# Nanobody variants against Arachis thioredoxin

The target was thioredoxin from Arachis: MCGTAITEINETQFNDTVLKANRSVLVEFVANWCGPCRLISPTMESLTQEYEDRLTVTKVDHDANPRLIEEYKVYELPTLIHFKNGQEVPESRRESAITKVKLKDYVDALLESISIS

Starting nanobody, numbered sequentially along the chain: QVQLVESGGGSVQAGGSLRLSCAASGTISSLYVVGWFRQAPGKEREGVAALWIEYGATYYADSVKGRFTVSLDNAKNTVYLQMNSLKPEDTALYYCAAARNSRAPSSLESLMDYWGQGTQVTVSA

Folding the sequences together gives this model.
Amino acid sequence: MCGTAITEINETQFNDTVLKANRSVLVEFVANWCGPCRLISPTMESLTQEYEDRLTVTKVDHDANPRLIEEYKVYELPTLIHFKNGQEVPESRRESAITKVKLKDYVDALLESISIS
Amino acid sequence: QVQLVESGGGSVQAGGSLRLSCAASGTISSLYVVGWFRQAPGKEREGVAALWIEYGATYYADSVKGRFTVSLDNAKNTVYLQMNSLKPEDTALYYCAAARNSRAPSSLESLMDYWGQGTQVTVSA
């Protein structure tokens, strides 16, 4: 049984946890009815543990956080968005058809991109 | 346009089983997601189970988890809902619904584009 290493946050926590973070934050938008979200959940947990020294991973419940959904235009689930320095990193958004293999590749590429100045 | 037709509803005593079928007018394996919903008298319609076709991912409402199973039979172009250990609380009109692609959902119900007419399930104590 995988532990839950990923912290769920809400609208009141988003600014401090994501936007004011002094490191990269990967935000996963999910819902309890979202089958594909459940499918990739173990892989998200494993990646969180693997990269805990460089990347913070959080999740936001789509149904409970309508302001965030509207602000970031989250139109599909799951949706992954990388935040750094208080901003969405351009071209970092991944939506819906995410496989476990593609998820690993995505996070690796993400971490490579934040290493370049 | 996809037409969905449910069948297999009926009356059973508590503890019994039923299997609902949802037949589609097109190739069901080309759909993004197929779901089962139910509406009891005086209550809002609720999502019961869903199958994301290509991914094989599933969803079950807490009230039916462990008792209901959704599955696909490609050869018969049909999605099934196997309902075991039925309770009087499961009495409802059951709908099959489907979507061709993902969209900006606020709920599982809002994701669905196509709906069947429903099949009645009645569970007596």

Nothing was measured in the laboratory; all structures and outcomes were computed.

## 1. Y32L/R103E/P105V/S107P

Against the starting design, the first incumbent, Y32L/R103E/P105V/S107P was at a large disadvantage in predicted binding. In CDR3, P105 had packed on target W33 and hydrogen-bonded through the backbone to target H62, while the other replaced residues had only grazed the target. The mutant could not be placed reliably, and no single change could be blamed.

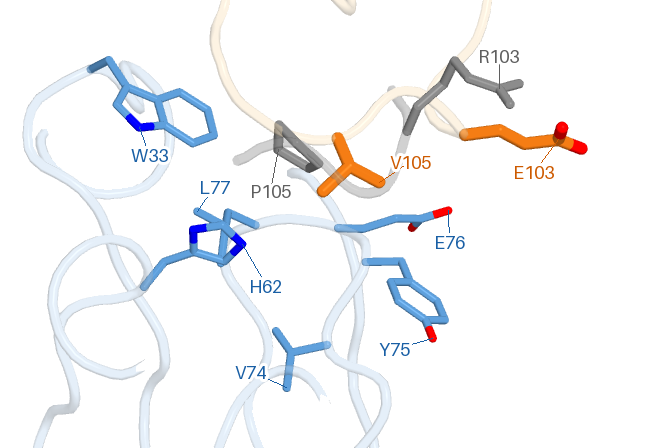
P105V and R103E near target W33, H62, Y75 and E76, with old side chains gray, new ones orange and target residues blue. Dashes in these pictures mark polar contacts in a single prediction; the description keeps to bonds found in a majority of the models.

## 2. S106T/S107L

In the model, S106T/S107L appeared to impair binding severely. In CDR3, S106 had lightly touched target H62 and D63, and S107 target W33. The mutant had no dependable binding geometry, so these slight contacts may have understated the loop's sensitivity to larger side chains.

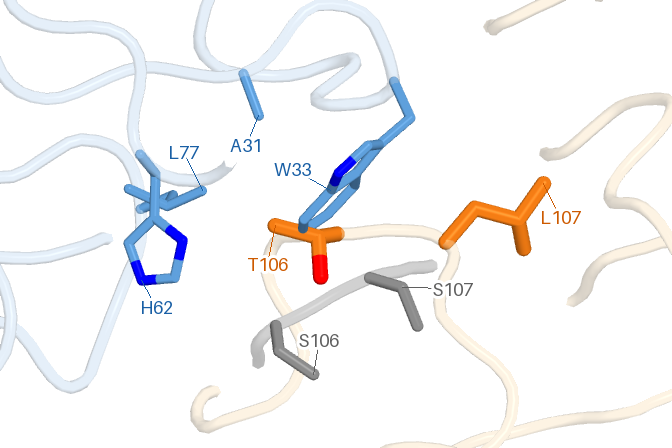
S106T/S107L laid onto the earlier design's pose, near target W33 and H62.

## 3. V33A/Y55F

The predicted effect of V33A/Y55F on binding was neutral, and the incumbent stayed. Binder position 33, in CDR1, made no steady contact in either form. In CDR2, Y55 had packed on target P36 and A97; F55, lacking the hydroxyl, kept only A97. Binder S102 gained a hydrogen bond to target E76, possibly compensating.

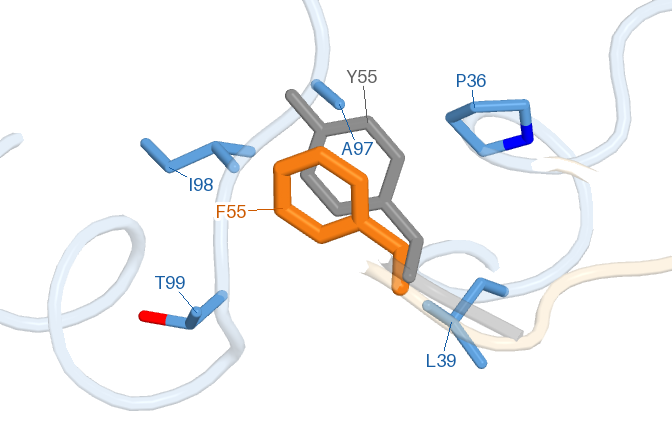
Y55F near target P36, L39 and A97.

## 4. S106T

The modelled interaction of S106T kept about the incumbent's strength, and the change was not adopted. Threonine grazed target H62 and D63 as serine had, and binder S102 gained packing on target E76. This tolerance implicated S107L in the loss seen with mutant 2.

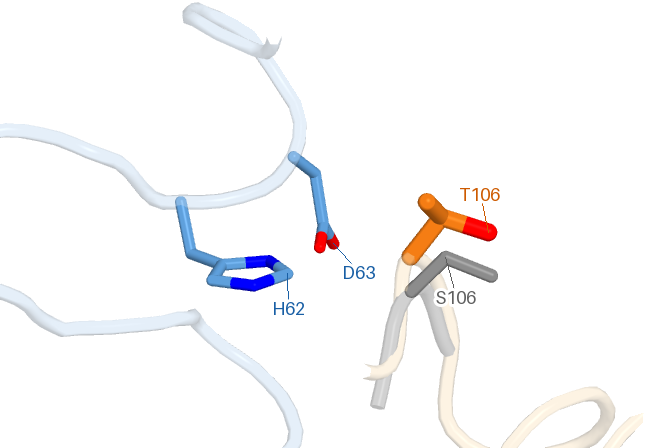
S106T beside target H62 and D63.

## 5. S106W/L108I

Computationally, S106W/L108I bound less well than the incumbent. L108, in CDR3, had packed on target W33, but the mutant yielded no reliable complex. Tryptophan may have been too bulky beside target H62 and D63, or isoleucine's branching may have fitted poorly against W33.

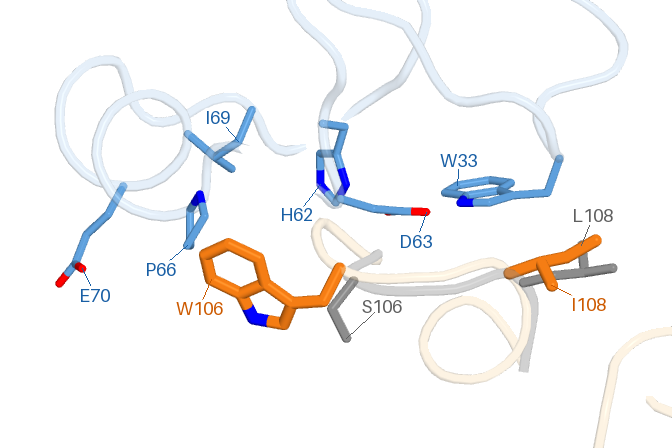
S106W/L108I near target W33, H62 and D63.

## 6. W52Y/T58P/P105V/E109A

Between W52Y/T58P/P105V/E109A and the incumbent, predicted binding strongly favored the incumbent. The mutant's placement was uncertain. In CDR2, W52 had covered target W33, C34, G35 and P36, a stretch that tyrosine's smaller ring might cover less well. However, proline could have constrained the backbone at 58, and P105's contacts were also at stake. E109 had made no steady contact.

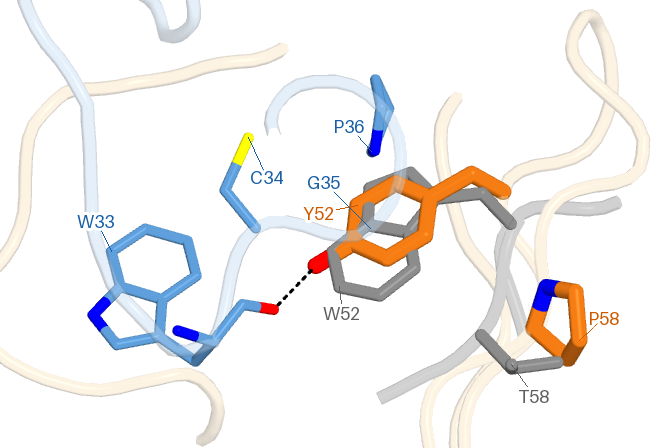
W52Y and T58P with target W33, C34, G35 and P36.

## 7. Y55V/Y59H/A104V/S106T

When modelled, Y55V/Y59H/A104V/S106T appeared to enhance binding, and it became the incumbent. V55 traded target P36 for L39 and I98 while keeping A97, a hydrophobic patch suited to valine. In CDR2, H59 retained tyrosine's packing on target W33, lost that on N32 and added a hydrogen bond to R38.

V104, in CDR3, kept the backbone hydrogen bond to target Y75 but not alanine's packing there, and T106 remained peripheral. Binder Y32 gained a hydrogen bond to target S96 and packing on A97, and binder S102 a hydrogen bond to target E76. The improvement could not be assigned to one change.

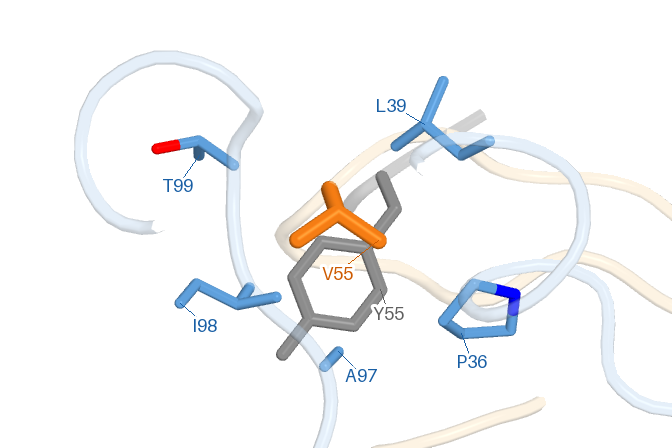
Y55V near target L39, A97 and I98.

## 8. H59F/P105N

H59F/P105N had a neutral effect on computed binding and was not kept. F59 still packed on target W33 but could not hydrogen-bond to R38, and N105 grazed target H62 as proline did in the incumbent. Binder V104 gained packing on target L77, while binder S102 lost a hydrogen bond to target S96. The bond from position 59 thus seemed dispensable in this combination.

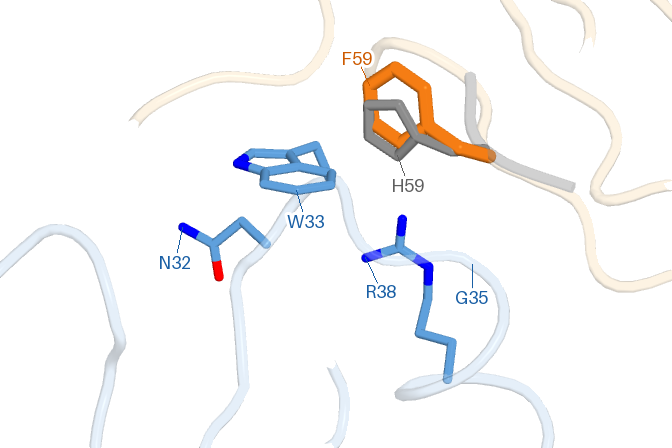
H59F near target W33 and R38.

## 9. Y32N/R103Y/S107I/L108Y

The predicted interaction of Y32N/R103Y/S107I/L108Y lost much of the incumbent's strength, and no trustworthy arrangement emerged. The changes removed Y32, which had engaged target S96 and A97, and R103, which had skimmed target Y75 and E76. They also enlarged both 107 and 108 beside target W33, so lost contacts and crowding were each plausible causes.

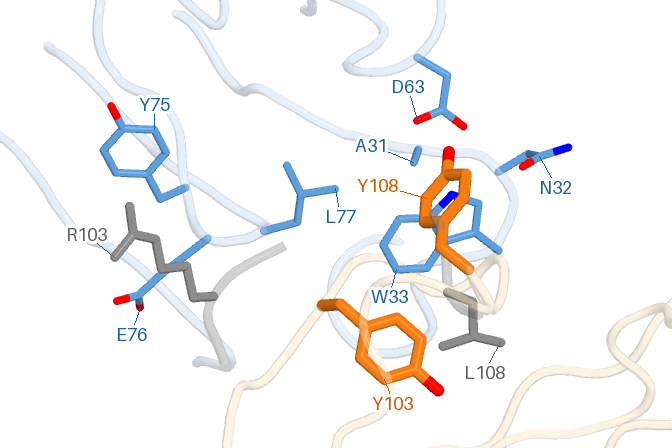
R103Y and L108Y laid onto the earlier design's pose, near target W33, Y75 and E76.

## 10. V33A/P105E

By computation, V33A/P105E bound more favorably than the incumbent and replaced it. A33 had no steady target contact. E105 made a backbone hydrogen bond to target H62, which proline had by then only brushed, although binder S102 lost its bond to target S96. The bond involved the backbone, so it did not establish a need for negative charge, and neither change was tested alone.

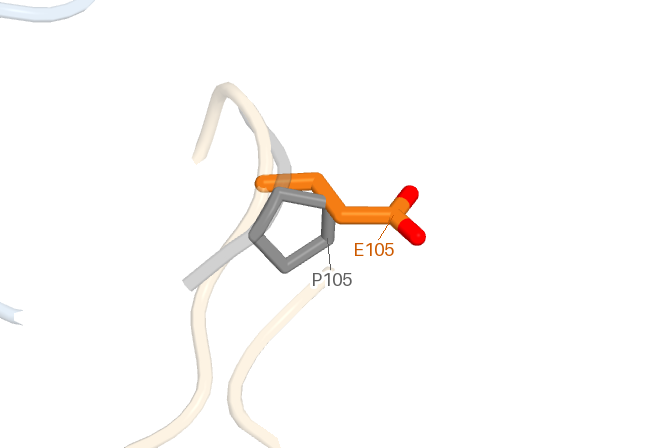
P105E, with no target residue close enough to be drawn.

## 11. T58N

With T58N, the advantage in predicted binding went to the incumbent. Both threonine and asparagine made only glancing contact with target G35 and R38, so contacts did not explain the loss. Threonine's branched side chain may better support the local shape of CDR2.

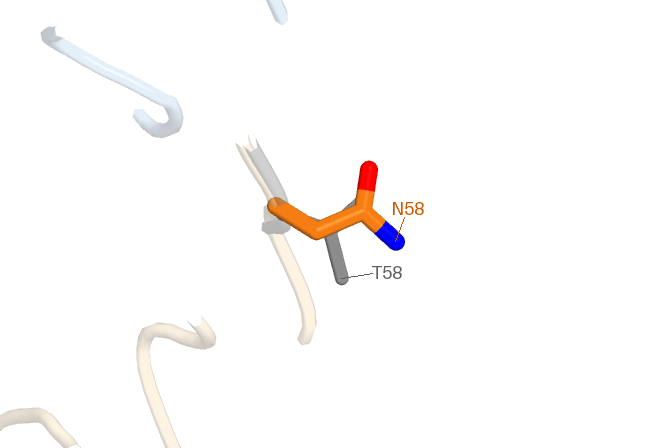
T58N, with no target residue near enough to show.

## 12. S107R/L108V

As modelled, S107R/L108V appeared to impair binding greatly. R107 lost serine's light contacts with target W33 and D63, forming no steady salt bridge to the aspartate, while V108 still packed on W33. Binder V55 gained packing on target P36, but binder Y32 lost a hydrogen bond to the backbone of target A97, suggesting a shift across the interface.

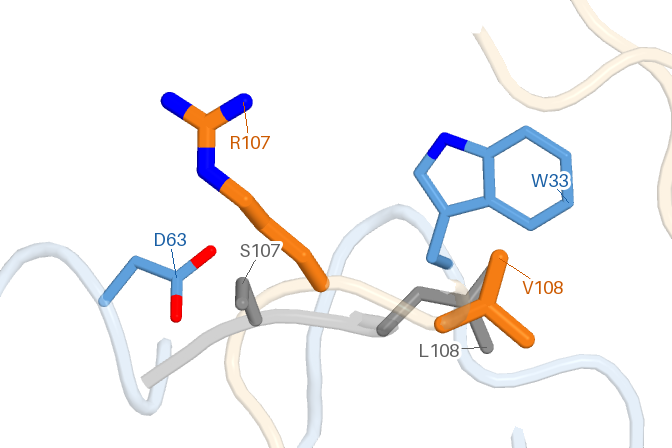
S107R/L108V near target W33 and D63.

## 13. V104A

The computed effect of the reversion V104A on binding was strongly negative. In the incumbent, valine packed on target W33 and E76. Alanine kept E76 and the backbone hydrogen bond to target Y75 and gained packing on H62 and Y75, but it lost W33. Valine's extra nonpolar bulk against the tryptophan probably mattered more than those gains.

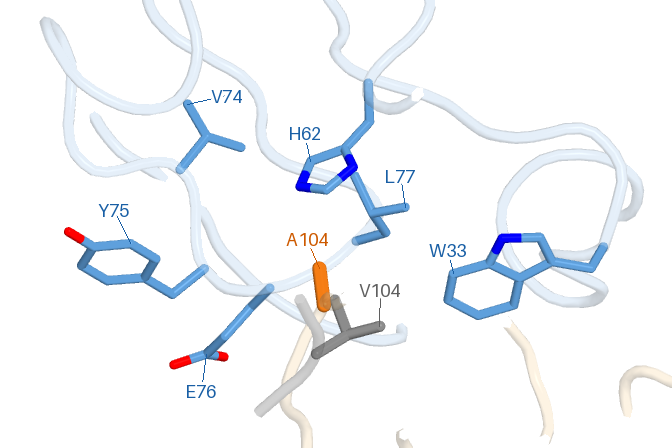
V104A among target W33, H62, Y75 and E76.

## 14. T58D/L108Y

The interaction predicted for T58D/L108Y was far weaker than the incumbent's, with no convincing bound position. Aspartate near target R38 might have formed a salt bridge, but no benefit was evident. Losing threonine, already costly in mutant 11, and replacing leucine with a larger ring against target W33 could both have contributed.

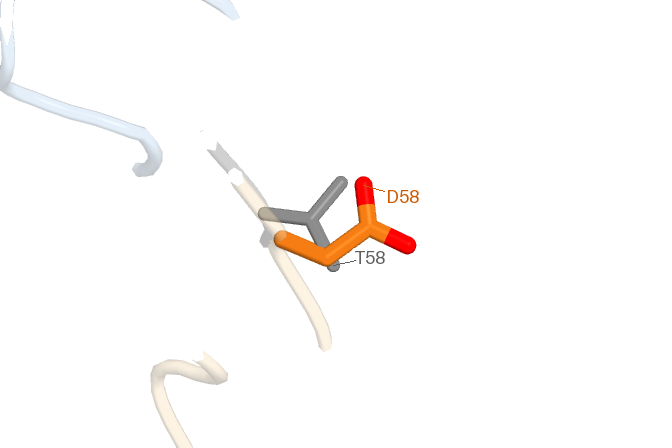
T58D, with no target residue in drawing range.

## 15. S107I

In the calculations, S107I bound far less favorably than the incumbent and could not be positioned with confidence. Serine had made only faint contact with target W33 and D63, yet this change alone sufficed for the loss. Together with the proline, leucine and arginine mutants, it suggested that CDR3 needed serine's small size or hydroxyl to hold its shape.

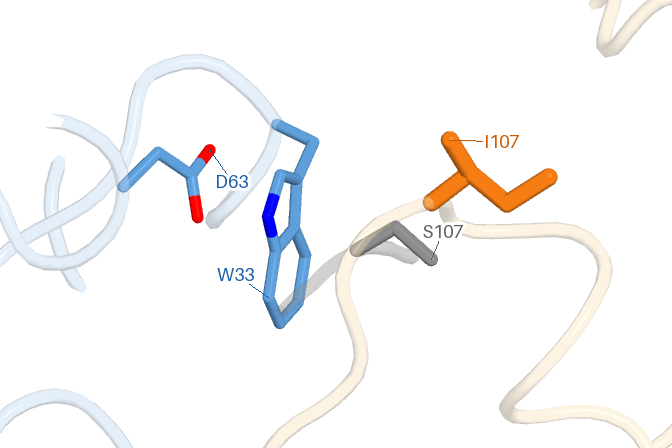
S107I near target W33 and D63.

## 16. D113K

D113K held the advantage over the incumbent in predicted binding and was adopted. Neither residue at this CDR3 position contacted the target steadily, although binder V55 gained packing on target T99. The charge reversal may have acted indirectly, through loop conformation or longer-range electrostatics.

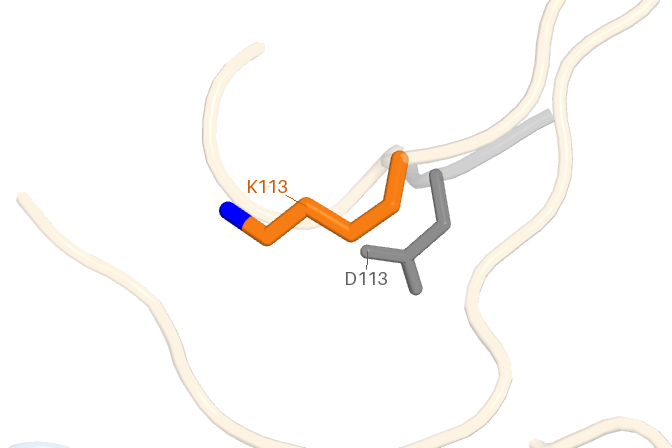
D113K, with no target residue close enough to appear.

## Final design and target preferences

The best design carried V33A/Y55V/Y59H/A104V/P105E/S106T/D113K. Its interface was confidently modelled, and its predicted binding far exceeded that of the starting design.

Final sequence: QVQLVESGGGSVQAGGSLRLSCAASGTISSLYAVGWFRQAPGKEREGVAALWIEVGATHYADSVKGRFTVSLDNAKNTVYLQMNSLKPEDTALYYCAAARNSRVETSLESLMKYWGQGTQVTVSA

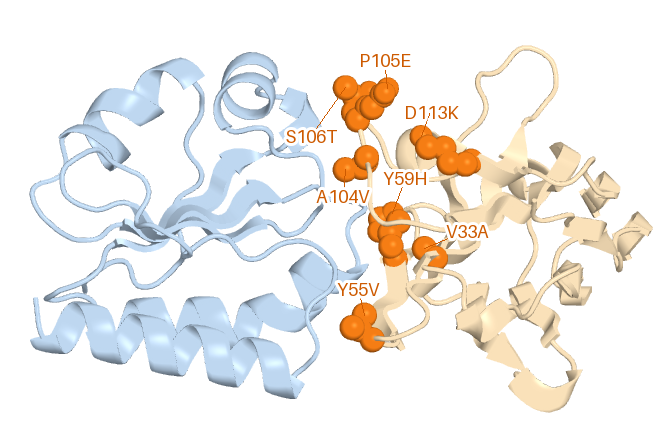
The final complex, with the target pale blue, the binder pale orange and side chains differing from the start as orange spheres.

The predictions favored nonpolar and aromatic packing around target W33, supplied by binder W52, H59, V104 and L108. Valine was clearly preferred to alanine at 104, where it also packed on target E76 and L77 and held a backbone hydrogen bond to Y75. Compact hydrophobic side chains suited the neighboring surface, with binder A57 on target G35, P36 and L39, and binder V55 on target L39, A97 and T99.

Hydrogen bonds completed the favored interface: binder Y32 to the backbone of target A97, T58 and H59 to target R38, S102 to target E76, and E105 to target H62. Away from direct contact, lysine was preferred to aspartate at binder position 113.

The predictions argued against replacing binder S107 with anything bulky, shrinking V104 or exchanging T58, while serine and threonine both suited 106. They also favored retaining Y32, W52, R103 and L108, though less conclusively, because those residues were changed only alongside others.